User: The target is a rhodanese domain-containing protein from Hyphomonadaceae.

Target sequence: MGLFDKLFGGSSRPAIPQIDPADANDRVRKKQLILVDVRTESEWESGIPKGAHTVTLGDPRMVDTIYGFMKEDASAPVAVICRSGMRSGRAAKLLAGAGFTDVSNVRGGMMAWTAANLPVKQYRK

Starting nanobody, numbered sequentially along the chain: QVQLVESGGALVQPGGSLRLSCAASGFLFKYYLTRWYRQAPGKEREWVAGMAAVEGRTSYEDSVKGRFTISRDDARNTVYLQMNSLKPEDTAVYYCNVEALGDYWGQGTQVTVSS

Folding the sequences together gives this model.
């Protein structure tokens, strides 16, 4: 009985793992993690994590879009990031419910990312 | 904007079959956890069946295993509940549920199993 089966009928759900920004950056650089920035487009204009993909939490196609980033492999490691971790926590729960099996939330969001001086890149529309 | 509309509820004899449908607008079922619930008069709403968005994994409440089947038609953006070997105990309002940005419910469809 896997962790996934508890998502259907139970009221108790496993907590989404948190990943520290520095660890997430290292794994993205090594191509061992897909990182997705779920903020708004206006927020991306100030910079996104280097190596990150973008899709806003409010996009009805968010799950489909992220599945595509992962080359349609729901078992691949994926982490989500927002400004503080709240929106990305919601995004992570949606991904787990959708059947993604290795989902993490970046602890402290972009606030922690920038405080740790981790690399950012320019968002290109 | 998100809308779920159930249909297919009817009066049926014990041993009969029904197929319930849940049509959606405002999102694609294929990317969200979908569930069926039911509520009999005077009872709490209970989970019946669920389907994961990706890779199609399904799960069922014990009393319906082998009799009910959840399925999805991505082209029609519709989820189904095929109910076979119906019993009087299956009498309830059946609800479609999607866990997306919010927790969304249809209005329900009445299933009555009676002689």
């Amino acid at each position: 009985m896997g962790l996934f089966d508890k998502l259907f009928g139970g009221s108790s759900r496993p907590a989404i793992p948190q990943i520290d920004p520095a660890d997430a950056n290292d794994r993205v650089r090594k191509k061992q993690l897909i990182l997705v920035d779920v903020r708004t487009e206006s927020e991306w204009e100030s910079g996104i994590p280097k190596g990150a993909h973008t899709v806003t939490l409010g996009d009805p196609r968010m799950v489909d879009t992220i599945y595509g980033f992962m080359k349609e492999d729901a078992s691949a490691p994926v982490a989500v990031i927002c400004r503080s971790g709240m929106r990305s926590g919601r995004a992570a729960k949606l991904l787990a419910g959708a059947g993604f099996t290795d989902v993490s939330n970046v602890r402290g969001g972009m606030m922690a990312w920038t405080a740790a001086n981790l690399p950012v890149k320019q968002y290109r529309k | 904007q998100v809308q779920l509309v159930e249909s297919g509820g009817a009066l049926v004899q014990p041993g009969g079959s029904l197929r319930l449908s849940c049509a959606a607008s405002g999102f694609l079922f294929k990317y969200y956890l979908t569930r069926w619930y039911r509520q009999a008069p005077g009872k709490e709403r209970e989970w019946v069946a669920g389907m994961a968005a990706v890779e199609g994994r399904t799960s069922y409440e014990d009393s319906v295993k082998g009799r009910f089947t959840i399925s999805r038609d991505d082209a029609r953006n519709t989820v189904y509940l095929q109910m076979n070997s119906l019993k009087p105990e299956d009498t309830a309002v059946y609800y479609c549920n999607v866990e997306a940005l919010g927790d969304y419910w249809g209005q329900g469809t009445q299933v009555t199993v009676s002689s």

Expert: All structures here are computed, so every effect on binding is a prediction rather than a measurement.

User: The binder's Gly50, in CDR2, only grazes the target's Phe8. Would tyrosine in its place improve predicted binding?

Expert: No, it is a predicted setback, and the mutant has no reliable docked position. The ring may need more room than this spot offers.

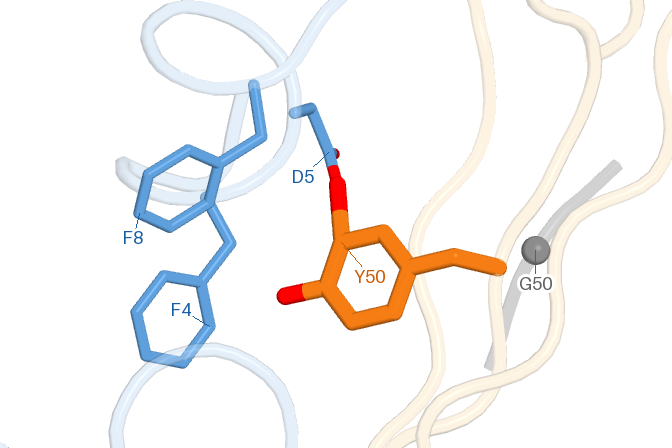
Tyrosine in place of Gly50 is shown with the old residue gray, the new side chain orange and the target's Phe4, Asp5 and Phe8 blue. Each close-up shows one of several predicted models, with close polar atoms joined by dashes; the discussion ignores those that don't recur across predictions.

User: With leucine in place of that same Gly50, is the modelled binding tighter or looser?

Expert: Looser, again without a convincing binding mode. Leucine could suit the target's Phe8 chemically, so size or backbone flexibility is the likelier problem.

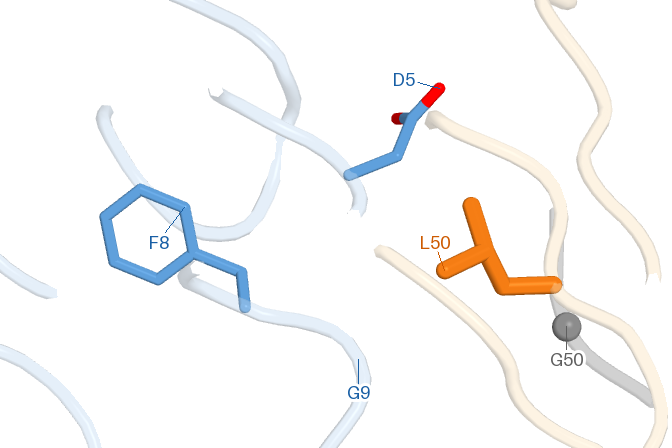
Leucine in place of Gly50 is shown with the target's Asp5, Phe8 and Gly9.

User: Ala53 in CDR2 rests on the target's Ala98, and their backbones share a hydrogen bond. Does aspartate in place of Ala53 reduce the predicted hold?

Expert: Yes, the predicted hold is reduced and the docking becomes uncertain. A carboxylate may be costly to bury against a nonpolar alanine. The starting design remains the current lead.

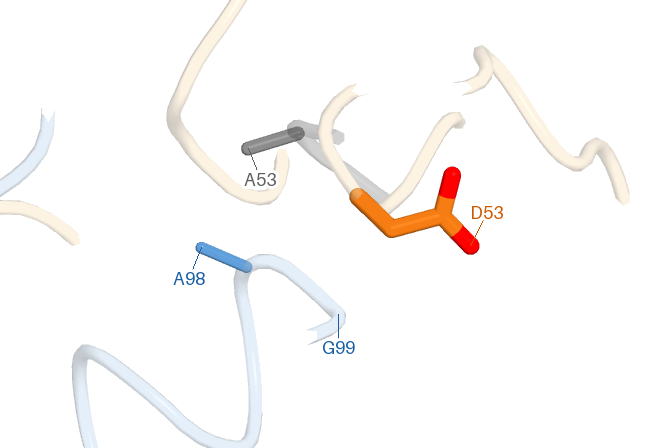
Aspartate in place of Ala53 is shown with the target's Ala98 and Gly99.

User: Ala52, next door, touches the target's Phe4. How does predicted binding shift with phenylalanine in place of Ala52?

Expert: It shifts upward in the model, making this the current lead. The ring keeps Phe4 and also reaches the target's Leu7, Phe8, Gly97, Ala98 and Gly99. It probably fills a hydrophobic gap between two helical segments that alanine leaves open.

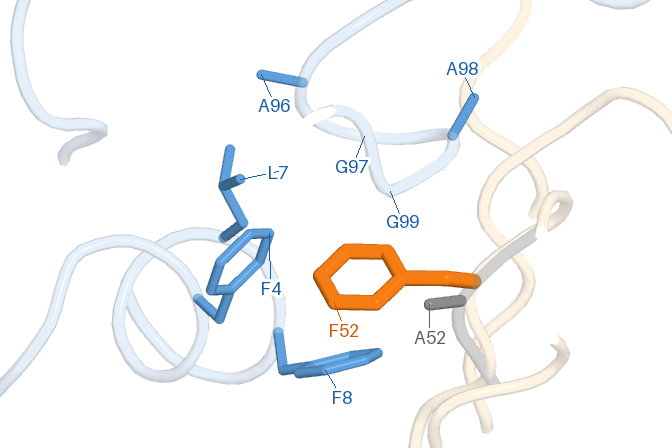
Phenylalanine in place of Ala52 is shown with the target's Phe4, Leu7, Phe8 and Ala96 through Gly99.

User: Glu99 in CDR3 forms a salt bridge with the target's Arg13. With phenylalanine in place of Glu99, is the binder expected to hold on as well?

Expert: No, it is predicted to hold on far less well, and no dependable complex emerges. In this version of the binder, the ring apparently cannot make up for the lost charge pair.

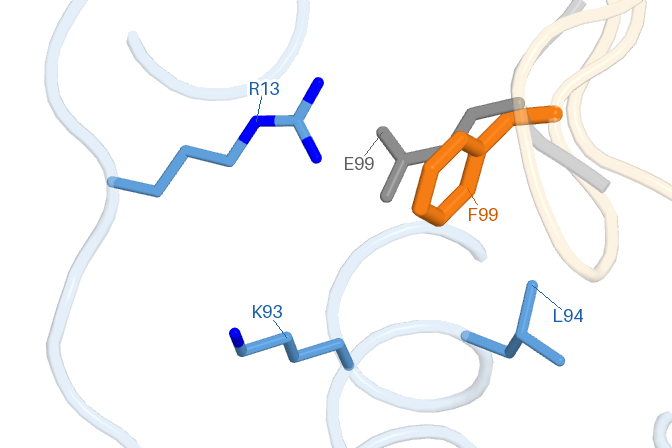
Phenylalanine in place of Glu99 is shown with the target's Arg13, Lys93 and Leu94.

User: Tyr31 in CDR1 lies against the target's Asp64. Would glutamine in place of Tyr31 improve on the current lead?

Expert: Yes, it is a predicted improvement and is carried forward. Gln31 touches the target's Pro60, Arg61, Val63 and Asp64, hydrogen bonding to the backbone of Val63 and Asp64 and to the Asp64 side chain. The binder's Lys30 also gains a salt bridge with Asp64, though it comes near the target's like-charged Arg61. A flexible amide probably suits this polar junction of loop and helix better than a ring.

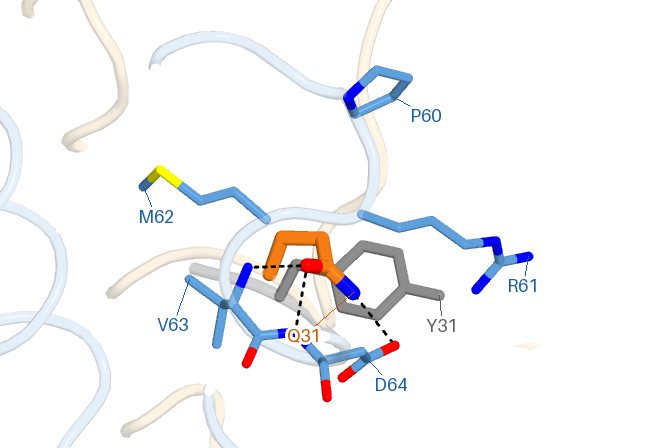
Glutamine in place of Tyr31 is shown with the target's Pro60 through Asp64.

User: Glu55 in CDR2 leans on the target's Tyr67 and hydrogen bonds to it. Is a mutant with valine in place of Glu55 predicted to be tighter or looser?

Expert: Much looser by prediction, with no settled placement. Valine is shorter and its side chain cannot accept a hydrogen bond, which may explain the loss.

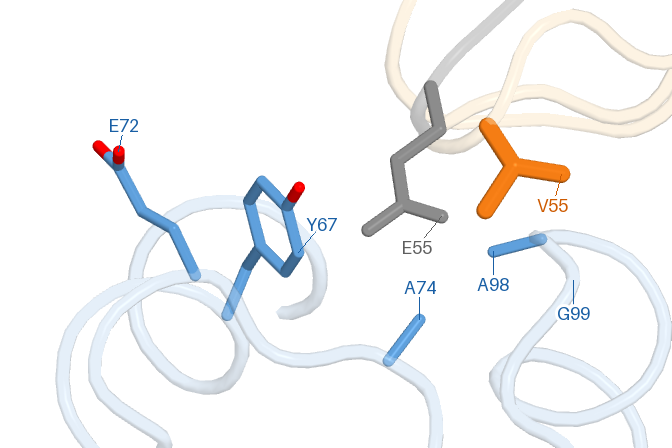
Valine in place of Glu55 is shown with the target's Tyr67, Glu72 and Ala74.

User: Thr58 in CDR2 hardly meets the target's Phe8. Does phenylalanine in place of Thr58 weaken the modelled hold?

Expert: Yes, the modelled hold is greatly reduced, and the binder's position is unclear. So faint an original contact does not explain the drop.

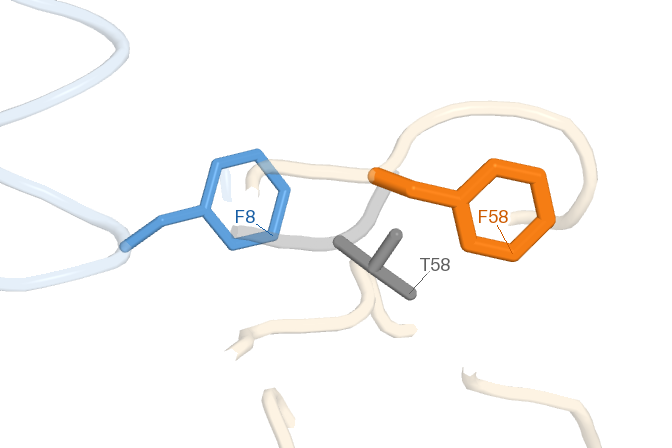
Phenylalanine in place of Thr58 is shown with the target's Phe8.

User: Gln31 makes those hydrogen bonds to the target's Val63 and Asp64. Which way does predicted binding move with asparagine in its place?

Expert: Sharply downward, with no trustworthy complex predicted. Asparagine has the same amide on an arm one carbon shorter, so reach and geometry seem to matter as well as polarity.

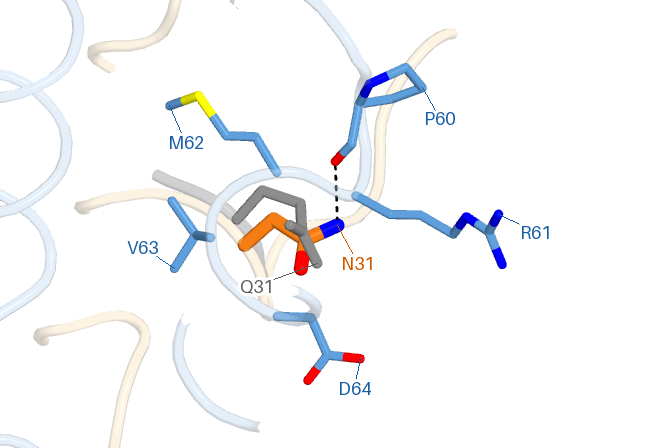
Asparagine in place of Gln31 is shown with the target's Pro60 through Asp64.

User: Lys30 pairs with the target's Asp64 near Arg61, and Phe52 sits between the target's Phe4 and Ala98 helices. With tyrosine in place of Lys30 and tryptophan in place of Phe52, is the predicted hold maintained?

Expert: No, it is far weaker in the prediction, and the docking is unreliable. Tryptophan may overfill the gap, and tyrosine gives up a salt bridge, but neither change can be blamed separately.

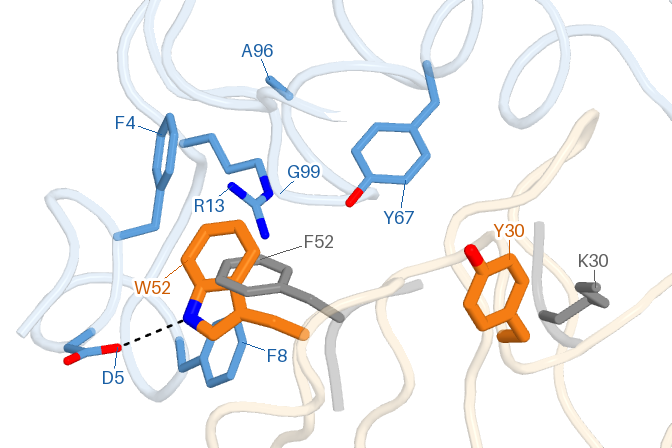
Tyrosine in place of Lys30 and tryptophan in place of Phe52 are shown with target residues including Phe4, Phe8, Tyr67 and Ala96.

User: Leu33 in CDR1 nestles against the target's Leu7, Phe8 and Gly97. Would isoleucine in place of Leu33 be an improvement?

Expert: No, it is a large predicted setback, leaving no clear binding mode. The two are similar in size and hydrophobicity, so branching next to the backbone may spoil a close fit.

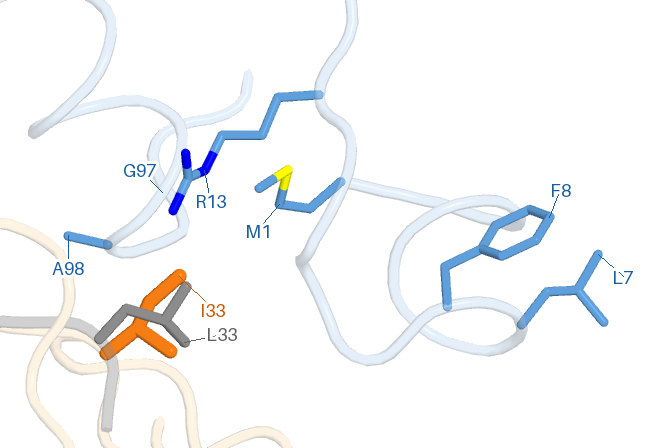
Isoleucine in place of Leu33 is shown with the target's Leu7, Phe8, Gly97 and Ala98.

User: Consider tryptophan in place of Gln31, which bonds to the target's Val63 and Asp64, plus methionine in place of Phe52, which covers the target's Phe4, Leu7 and Phe8. Is the modelled binding tighter or looser?

Expert: Far looser, and the model finds no convincing arrangement. Losing the amide's hydrogen bonds, the flat ring's packing or both could be responsible.

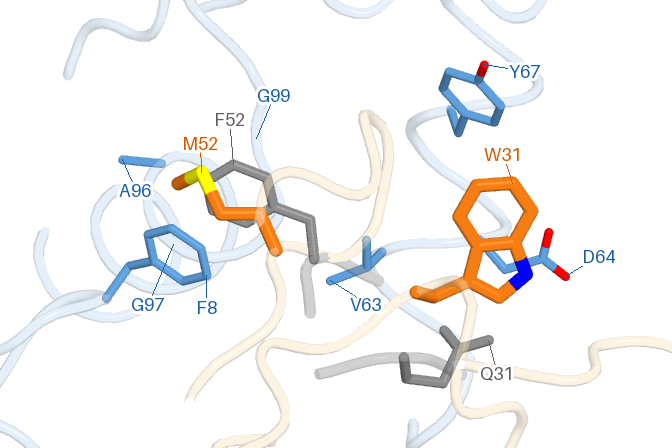
Tryptophan in place of Gln31 and methionine in place of Phe52 are shown with target residues including Phe8, Val63, Asp64 and Gly97.

User: Gly50 still just brushes the target's Phe8. Does histidine in its place reduce the predicted hold?

Expert: Yes, the predicted hold drops steeply, with the placement in doubt. As with tyrosine and leucine, there may be too little room for the side chain.

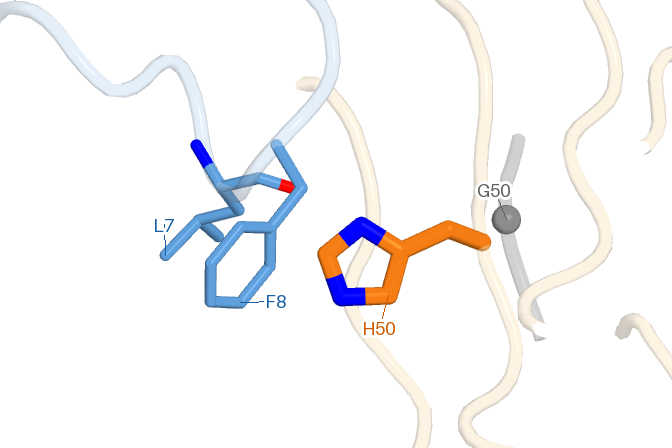
Histidine in place of Gly50 is shown with the target's Leu7 and Phe8.

User: Val54 in CDR2 contacts the target's Tyr67, Gly99 and Phe100, and its backbone bonds to that of the target's Ala98. How does computed binding shift with asparagine in place of Val54?

Expert: It shifts far downward, without a dependable computed complex. A polar amide is probably a poor substitute for valine against these aromatic rings.

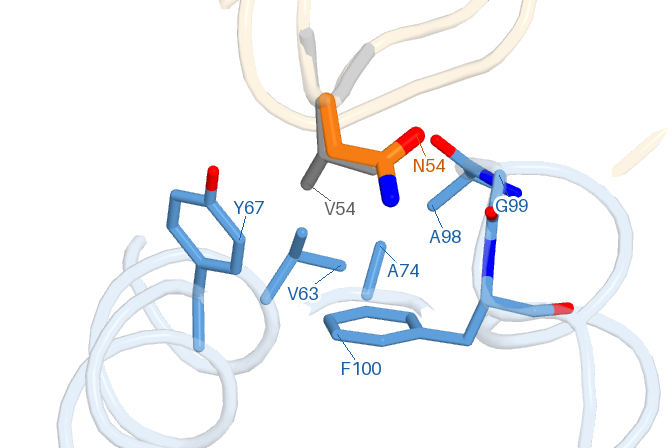
Asparagine in place of Val54, overlaid on the earlier design's pose, is shown with the target's Tyr67, Ala98, Gly99 and Phe100.

User: The current lead has Phe52 and Gln31, with Gly50 at the edge of the target's Phe8. With leucine in place of Gly50 here, is it expected to hold on as well?

Expert: No, the expected hold is much poorer and the docking stays uncertain. Those other changes apparently open no space for leucine.

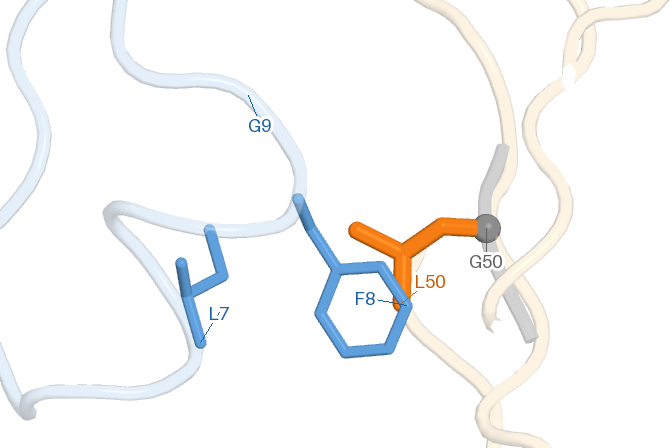
Leucine in place of Gly50, overlaid on the earlier design's pose, is shown with the target's Leu7, Phe8 and Gly9.

User: Gly102 in CDR3 has no consistent contact with the target. Would glutamate in its place improve on the current lead?

Expert: Yes, it is a predicted improvement and becomes the current lead. Glu102 forms a salt bridge with the target's Arg90, so the gain likely comes from offering a negative charge to a positive surface.

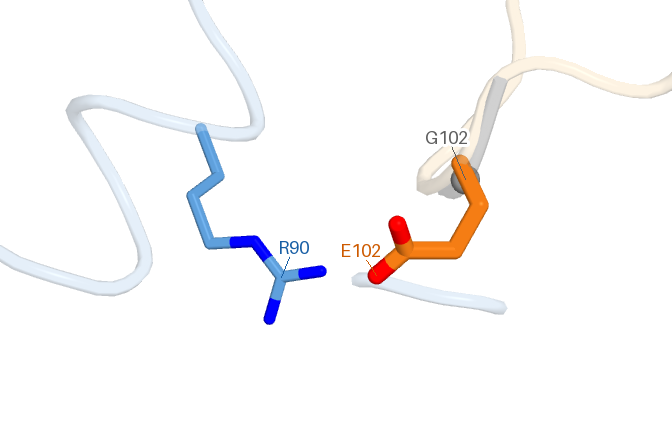
Glutamate in place of Gly102 is shown with the target's Arg90.

User: Glu99 still pairs with the target's Arg13. Is a mutant with glutamine in place of Glu99 predicted to be tighter or looser?

Expert: Looser, according to the model. Gln99 touches Arg13 without a salt bridge, and the binder's Gln31 loses contact with the target's Pro60. Glutamine seems to give up the charge without adding enough packing in return.

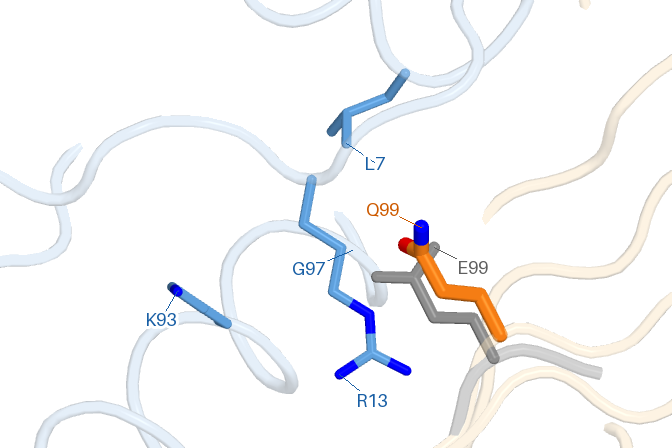
Glutamine in place of Glu99 is shown with the target's Leu7, Arg13, Lys93 and Gly97.

User: Lys30 and Glu99 form salt bridges with the target's Asp64 and Arg13, respectively. Do serine in place of Lys30 and phenylalanine in place of Glu99 together reduce the predicted hold?

Expert: No, the predicted hold becomes firmer, and both changes are kept. Ser30 only skims the target's Arg61 and Asp64, while Phe99 lies against its Leu7, Arg13 and Gly97. The binder's Arg35 gains a hydrogen bond to the target's Gly10 backbone and no longer sits near the like-charged Arg13, which now bonds to the binder's Ala100 backbone. Among smaller packing shifts, the binder's Tyr32 and Leu101 lose the target's Leu94 and Leu57, respectively.

Phe99 fares badly in the earlier mutant lacking Ser30, Gln31 and Glu102, so its effect seems to depend on context. Glu102 may make the charge at 99 easier to spare, but neither new change can take the credit alone.

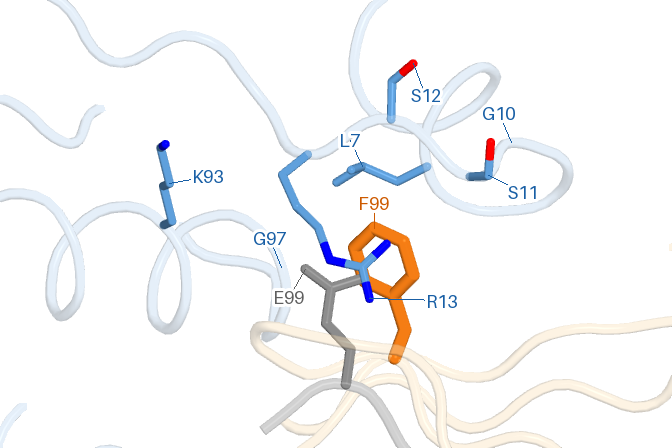
Phenylalanine in place of Glu99 is shown with target residues including Leu7, Gly10, Arg13 and Gly97.

User: Which design is best overall?

Expert: That last mutant, carrying Ser30, Gln31, Phe52, Phe99 and Glu102. It is predicted to bind far better than the start, with a confidently modelled interface.

Final sequence: QVQLVESGGALVQPGGSLRLSCAASGFLFSQYLTRWYRQAPGKEREWVAGMFAVEGRTSYEDSVKGRFTISRDDARNTVYLQMNSLKPEDTAVYYCNVFALEDYWGQGTQVTVSS

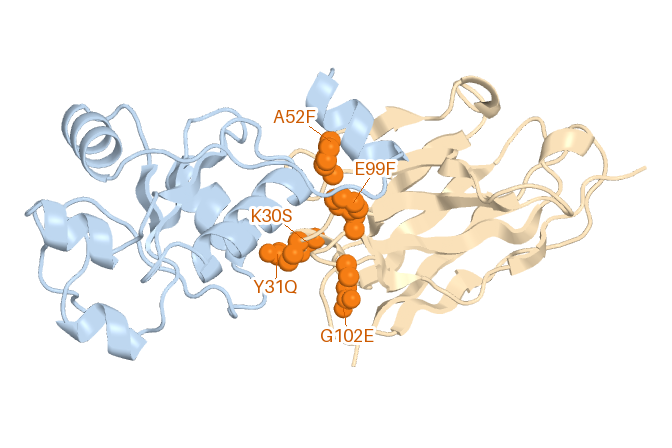
The whole final complex has the target in pale blue and the binder in pale orange, with side chains that differ from the start as orange spheres.

User: What does this target want from a binder?

Expert: The predictions favor closely fitted hydrophobic side chains over the target's Phe4, Leu7, Phe8 and Gly97, supplied by Leu33, Phe52 and framework Trp47, with Arg35 bonding to the nearby target backbone. They favor small, nonpolar Ala53 and Val54 along the target's Ala98 to Phe100, Glu55 bonding to its Tyr67, and glutamine's reach at 31 for its Val63 and Asp64.

In CDR3, they favor acidic and backbone partners for the target's arginines. Glu102 first pairs with Arg90, but in the final model its backbone bonds to Arg13, as do those of Ala100 and Leu101, while Asp103 supplies the salt bridge. Phenylalanine at 99 is favored only alongside the other changes.

The predictions argue against bulk at 50 or 58, aspartate at 53, asparagine at 54, valine at 55 and glutamine at 99. Even close substitutes, such as isoleucine at 33 or asparagine at 31, carry a large predicted cost.